Biochemist: The target is the immunity protein 30 domain-containing protein from Clostridium butyricum.

Target sequence: MIKNEEEIEEFENAIEKIVKLQDVKLISKMCRCFDDKCENIEVMYGLVHAIEIFECEEYFEQVIMATQSMLQNAKMWVRTIYYGILNDELSRKIFIDVLKNRVDSNNRLMVISLLEKIRHEKPNIFTGSVNEVINSII

Starting minibinder: SKNRESLRKAATALLKIVRSAKKIEATDLSDEEKAEKIEDAIIANIPFGLNKRAQKIFTEASMAIKLQTVDLDVLEEALEKALKALS

Backbone model:
């Protein structure tokens, strides 16, 4: 997808412009740019940063709504985004509230399933944080 | 400031990763097991909400730790100095 330094620079400039607009509805469009086949992981982490700078519940809502489609081509990047949420106590609290109050049952169940997979894959790291989220939203 | 806080967050996460990686390297585990445990240390310490500069620093340093292209003692010392300067 991104093949050289000029394409990387153009992508990063576009992301910077999108971030400056502060339009949270653009988060889902940015989520579609994640690609596990992209070898330039610095660009992909830059994209994670770009969506995370939104400080509101809409970040979590938009990420959750984009998760199902991202799992087709960006399984590793879905994990990276969710690991950041799970590692941060404040972010977990907001995530729980969004899961309880702002998303439909299909997305809630999909997120629970994903969290269970994360717990299974990395139990020593995520059992506590995943259990906190799941137990709070059941 | 948000920039200072973001850089402190990245450096704190990286220091935890470096210290874990040093302990893992000191074990008698296989190279494959060591690589897996170092990756877990990175995953456990991925921060949330870094600005662009702090994210670049975290990404470059964590990748260097994963690929073992950096001297861990040198990096640890640099991170300790950076955190002192940022406090």
């Amino acid at each position: 997808m991104i093949k050289n330094e000029e394409e990387i620079e153009e992508f990063e400039n576009a992301i910077e412009k999108i971030v400056k607009l502060q339009d949270v509805k653009l988060i889902s469009k940015m989520c579609r740019c994640f690609d596990d086949k992209c070898e330039n992981i610095e660009v992909m982490y830059g994209l994670v940063h770009a969506i995370e700078i939104f400080e509101c519940e809409e970040y979590f809502e938009q990420v959750i709504m984009a998760t199902q489609s991202m799992l087709q081509n960006a399984k590793m990047w879905v994990r990276t985004i969710y690991y950041g949420i799970l590692n941060d106590e404040l972010s977990r609290k907001i995530f729980i509230d969004v899961l309880k109050n702002r998303v439909d049952s299909n997305n809630r169940l999909m997120v629970i399933s994903l969290l269970e997979k994360i717990r299974h894959e990395k139990p020593n790291i995520f059992t506590g944080s995943v259990n906190e989220v799941i137990n709070s939203i059941i | 400031s948000k920039n200072r806080e973001s850089l402190r967050k990245a450096a704190t996460a990286l220091l935890k990763i470096v210290r874990s990686a040093k302990k893992i390297e000191a074990t008698d585990l296989s190279d494959e097991e060591k690589a897996e445990k170092i990756e877990d240390a990175i995953i456990a310490n991925i921060p949330f909400g870094l600005n662009k500069r702090a994210q670049k620093i975290f990404t470059e340093a964590s990748m260097a730790i994963k690929l073992q292209t950096v001297d861990l003692d040198v990096l640890e010392e640099a991170l300790e100095k950076a955190l002192k300067a940022l406090s």

The structures here are computed models, so every effect on binding is a prediction, not a measurement. How does the binder mutation N51V fare?

Structural biologist: It is predicted to be neutral. Asn51, in a binder loop, only grazes the target's His49, and valine does the same. The starting design remains the parent, which changes only when a candidate outranks it.

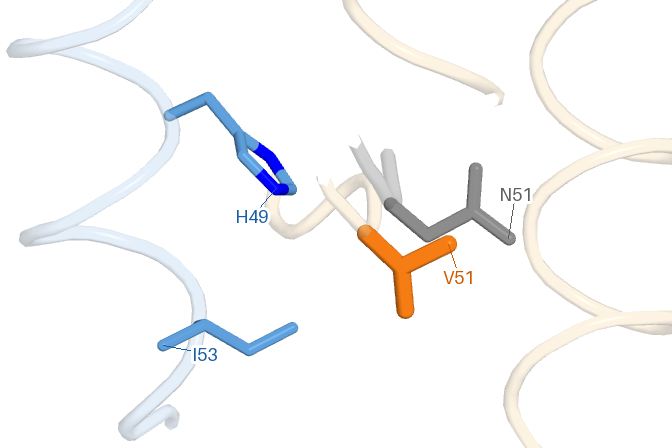
N51V near the target's His49 and Ile53, with the old side chain gray, the new one orange and target residues blue. Here and below, any dashes link polar atoms that lie close in one sampled model; the discussion ignores those that don't recur across predictions.

Biochemist: What about F48G, in the same loop?

Structural biologist: That candidate ranks lower. The binder's Phe48 nestles among the target's Glu52, Tyr59, Phe60, Gly84, Asp88 and Ser91. With glycine, the binder has no reliably predicted placement, which suggests that the aromatic ring anchors it. Phe48 stays.

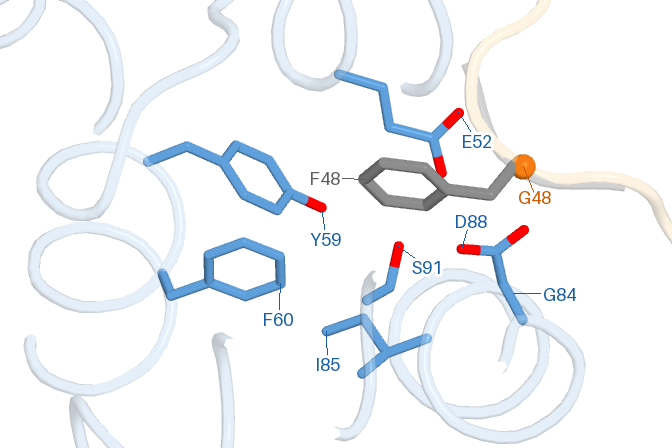
F48G laid onto the parent's pose, with target residues including Tyr59, Phe60 and Gly84.

Biochemist: And F58W?

Structural biologist: It outperforms the parent in silico. Phe58, on the binder's third helix, makes no consistent target contact, whereas tryptophan rests against the target's Tyr45, probably because its larger ring system reaches farther. A salt bridge also appears between binder Lys9 and target Asp88. This becomes the parent.

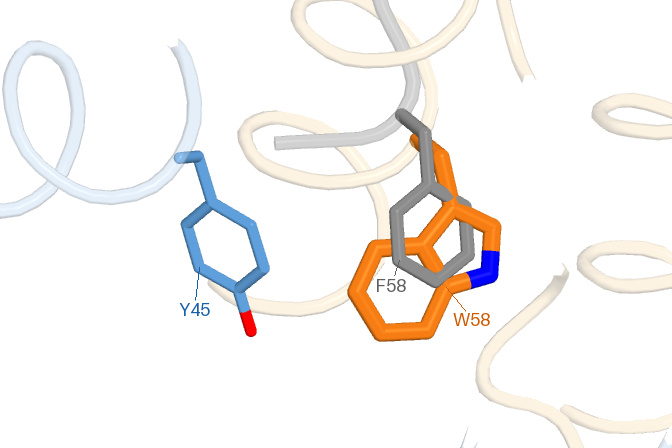
F58W beside the target's Tyr45.

Biochemist: What does I43G do?

Structural biologist: It is predicted to weaken binding greatly. From the binder's second helix, Ile43 presses against the target's Tyr83, Ile125 and Phe126 and makes a backbone hydrogen bond to Asn87. Glycine leaves the binding arrangement uncertain, plausibly because it removes that hydrophobic contact and may loosen the helix.

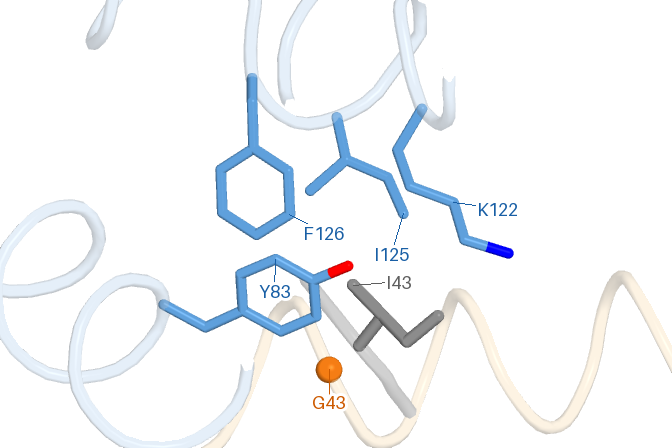
I43G with the target's Tyr83, Lys122, Ile125 and Phe126.

Biochemist: How does P47N compare?

Structural biologist: It ranks about level with the parent. Pro47 in the binder loop brushes the target's Gly84, and asparagine only skims Gly84 and Glu52. Neither seems to contribute much, and proline is retained.

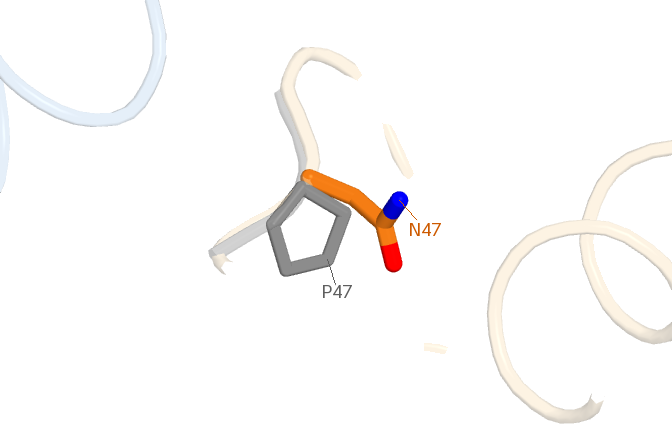
P47N, with no target residue close enough to be drawn.

Biochemist: And next door, I46V?

Structural biologist: The prediction is neutral. The binder's Ile46 lies against target Tyr83 and makes a backbone hydrogen bond to target Asn87. Valine keeps both interactions and also meets target Gly84, so a smaller branched hydrophobic residue appears adequate. The parent keeps isoleucine.

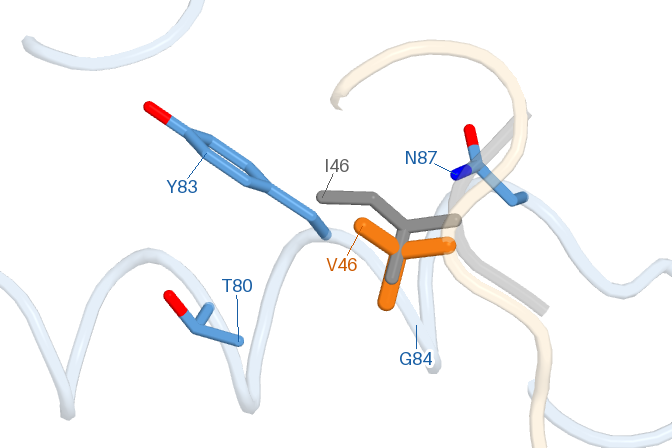
I46V with the target's Thr80, Tyr83, Gly84 and Asn87.

Biochemist: What happens with E60L?

Structural biologist: It underperforms in silico. Glu60, on the binder's third helix, sits near the target's Glu42, and leucine makes only glancing contact there. Removing a pairing of like charges might be expected to help, so the contacts don't explain this result.

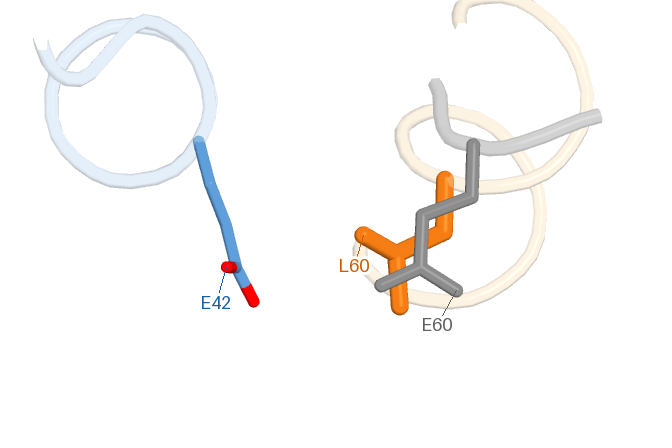
E60L near the target's Glu42.

Biochemist: How about A44L?

Structural biologist: It ranks far lower. Ala44, on the binder's second helix, touches the target's Ile125 and makes a backbone hydrogen bond to its Asn87. Leucine retains both, so no lost contact accounts for the drop. One possibility is that the site has too little room for the extra bulk.

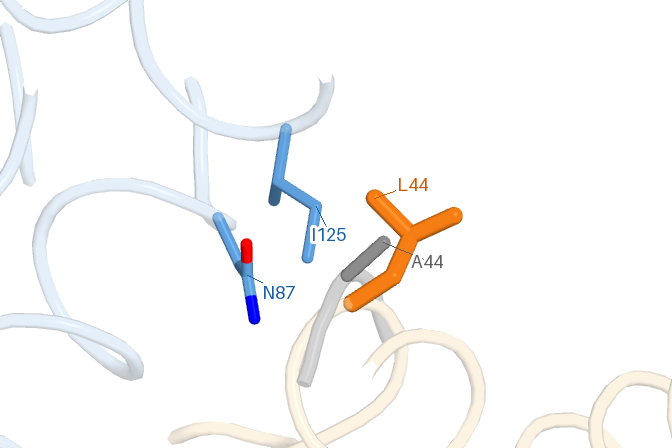
A44L with the target's Asn87 and Ile125.

Biochemist: And D40Y, a helical turn away?

Structural biologist: That mutation is predicted to be deleterious. The binder's Asp40 forms a salt bridge with target Lys122 and leans on target Ile125. Tyrosine lies against both, and binder Ile43 gains contact with that lysine, but the charge pair is gone. The added packing apparently cannot replace it.

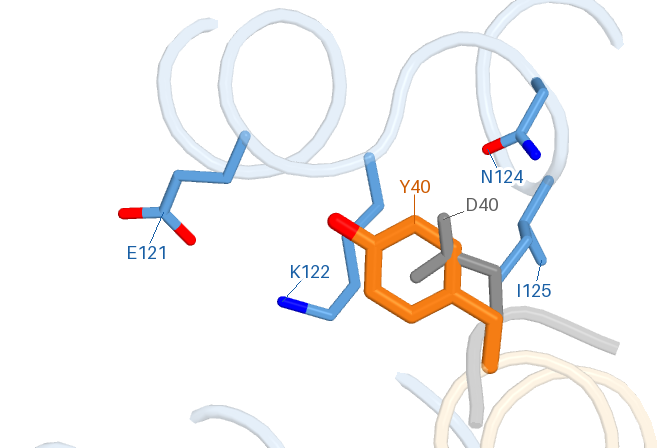
D40Y with the target's Glu121, Lys122, Asn124 and Ile125.

Biochemist: What about D40E together with P47H?

Structural biologist: The pair underperforms by a wide margin in silico. The binder's Glu40 still touches target Ile125 but loses the salt bridge despite keeping its charge. His47 in the binder loop only grazes the target's Glu52, Gly84 and Asn87, while binder Phe48 loses a contact with target Ile85. Glutamate may be too long, or histidine may disturb the loop; their effects can't be separated.

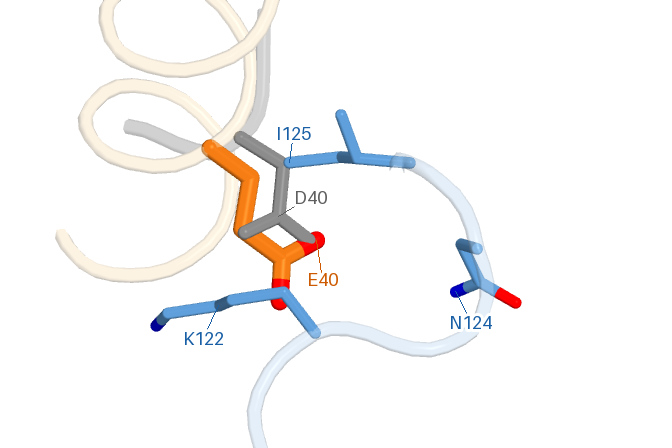
D40E with the target's Lys122, Asn124 and Ile125.

Biochemist: Where does W58Y rank?

Structural biologist: Lower than the parent. Tyrosine gives up the contact that binder Trp58 makes with target Tyr45, and the bridge from binder Lys9 to target Asp88 disappears too. Since neither phenylalanine nor tyrosine holds these contacts, tryptophan's size seems to matter. Trp58 stays.

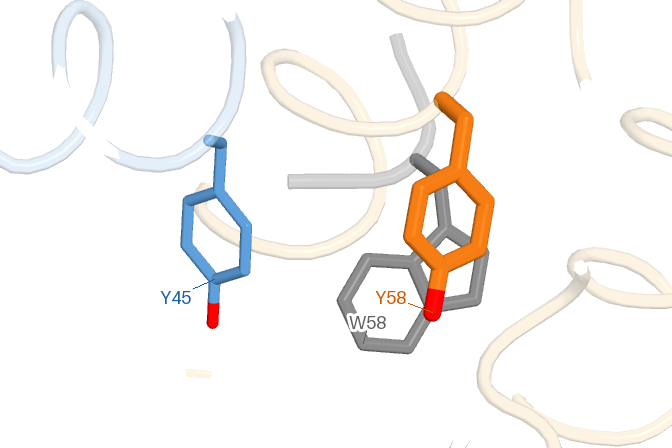
W58Y beside the target's Tyr45.

Biochemist: And N45D combined with N51Q?

Structural biologist: Together they are predicted to weaken binding. At position 45, on the binder's second helix, both asparagine and aspartate just brush target Asn87. Glutamine at binder position 51 loses a faint contact with target His49. Such small differences offer no clear explanation, and neither mutation can be singled out.

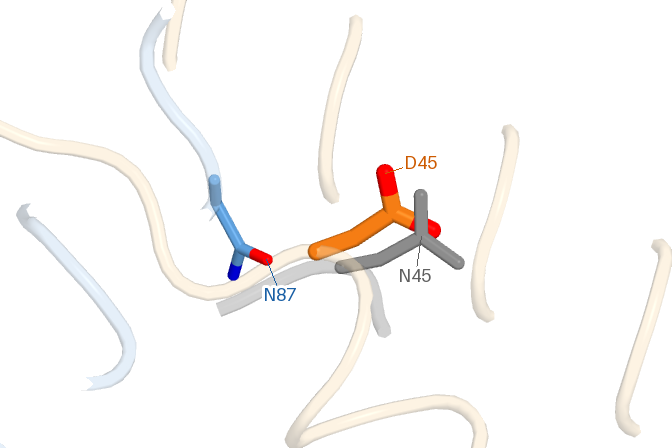
N45D near the target's Asn87.

Biochemist: What does Q55I do?

Structural biologist: It leaves the ranking essentially unchanged. In the parent, Gln55 on the third helix rests on the target's Tyr45. Isoleucine keeps that contact and adds one with target His49, without evident benefit, so it isn't carried forward.

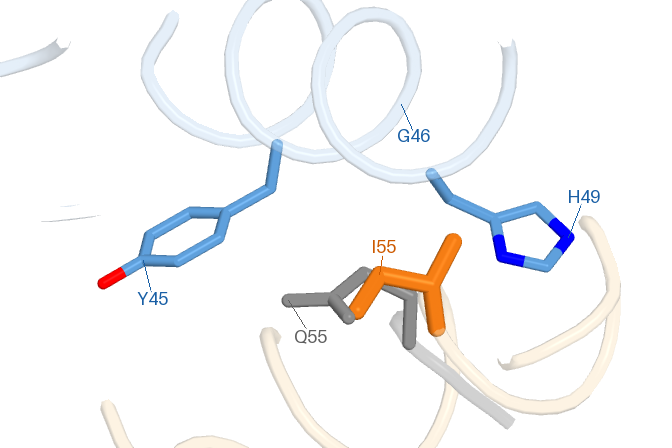
Q55I with the target's Tyr45, Gly46 and His49.

Biochemist: How about E25K with I46T?

Structural biologist: This candidate underperforms in silico. Position 25, on the binder's first helix, has no persistent target contact with either residue. Threonine at 46 preserves the backbone hydrogen bond to target Asn87 but loses the packing against target Tyr83. Valine has a similar shape and is tolerated, so threonine's polarity is a reasonable suspect, though E25K may contribute.

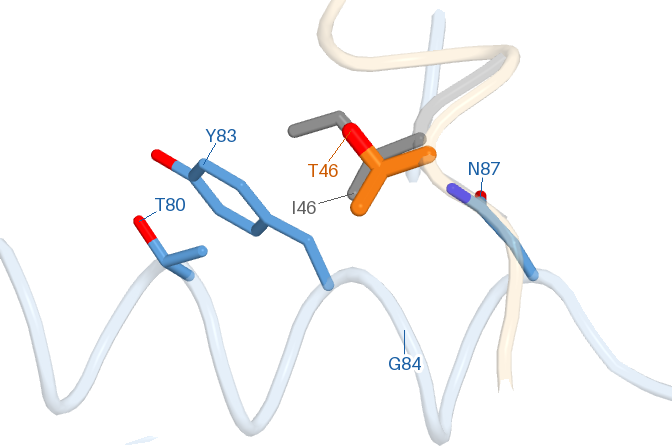
I46T with the target's Thr80, Tyr83, Gly84 and Asn87.

Biochemist: And Q55S with K56R?

Structural biologist: The combination is predicted to strengthen binding. On the binder's third helix, Ser55 trades glutamine's contact with target Tyr45 for packing and a hydrogen bond with target His49. The parent's Lys56 has a salt bridge to target Glu42, whereas arginine finds no stable partner. The new hydrogen bond may outweigh that loss, but neither mutation is assessed alone. Both join Trp58 in the new parent.

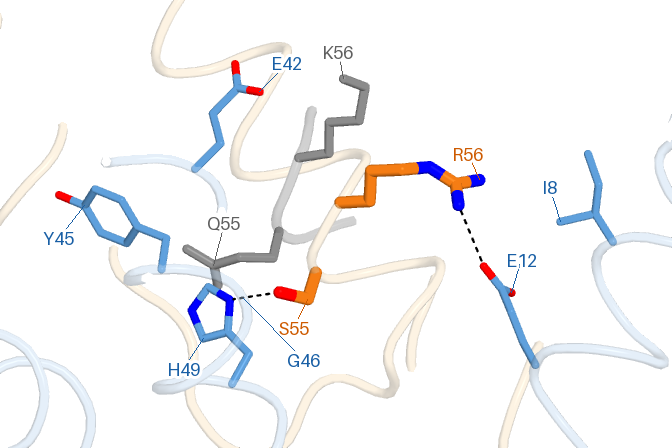
Q55S and K56R with target residues including Glu42, Tyr45 and His49.

Biochemist: What happens with I46H?

Structural biologist: It is predicted to be strongly deleterious. The binder keeps its backbone hydrogen bond to target Asn87, but histidine contacts the target's Tyr45 instead of Tyr83. Taken with valine and threonine, this suggests that position 46 needs an aliphatic side chain against Tyr83.

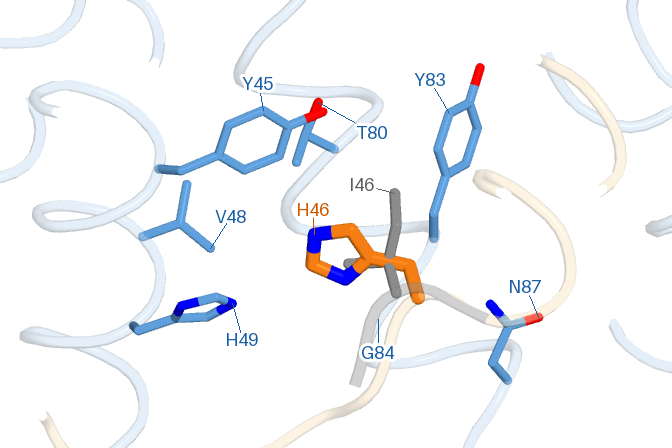
I46H with target residues including Tyr45, Tyr83 and Asn87.

Biochemist: And R53E?

Structural biologist: It ranks higher and becomes the parent. Neither arginine nor glutamate at this position on the binder's third helix makes a lasting target contact, so the contacts don't explain the gain. The charge reversal might act within the binder itself, but that is conjecture.

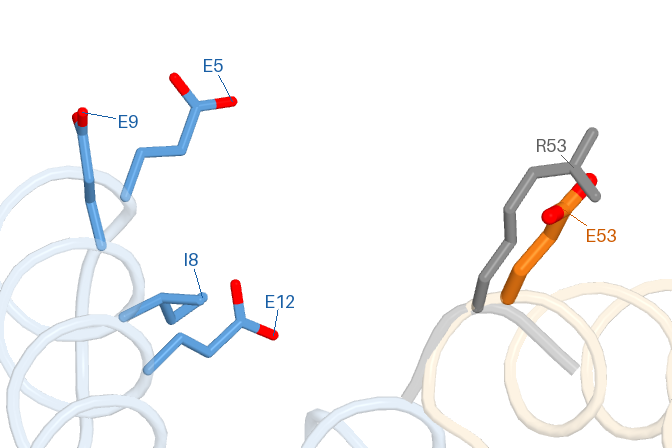
R53E with the target's Glu5, Ile8, Glu9 and Glu12.

Biochemist: Which design is best overall?

Structural biologist: The one carrying R53E, Q55S, K56R and F58W. It ranks far higher than the starting design, and its interface is predicted with confidence.

Final sequence: SKNRESLRKAATALLKIVRSAKKIEATDLSDEEKAEKIEDAIIANIPFGLNKEASRIWTEASMAIKLQTVDLDVLEEALEKALKALS

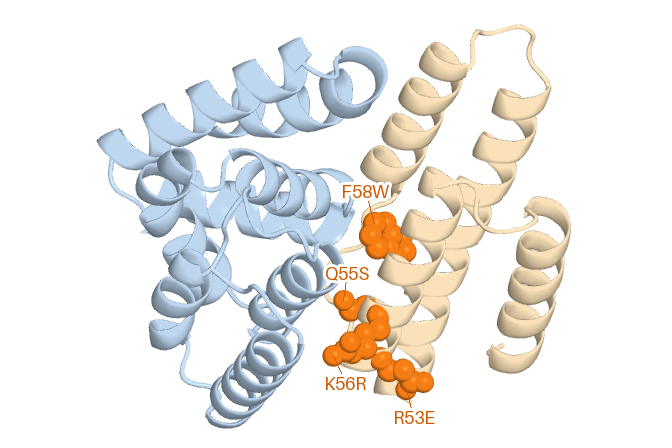
The final complex, with the target pale blue, the binder pale orange and side chains that differ from the start as orange spheres.

Biochemist: So what does this target want from a binder?

Structural biologist: The predictions favor hydrophobic anchors on the binder: aromatic Phe48 beside the target's Tyr59 and Phe60, Ile43 against its Tyr83, Ile125 and Phe126, and isoleucine or valine at 46 against its Tyr83. Nearby, they favor a small Ala44 and an Asp40 paired with target Lys122, while binder positions 43, 44 and 46 make backbone hydrogen bonds to target Asn87.

On the binder's third helix, they favor Trp58 against target Tyr45, and Ser55, introduced together with Arg56, hydrogen-bonded to target His49. Glutamate is preferred to arginine at 53 and to leucine at 60, for unclear reasons. Binder positions 47 and 51 tolerate the single mutations tried.

The changes to avoid, on these predictions, are glycine at 43 or 48, bulk at 44, polar side chains at 46, a smaller ring at 58, and replacements at 40 that break the salt bridge.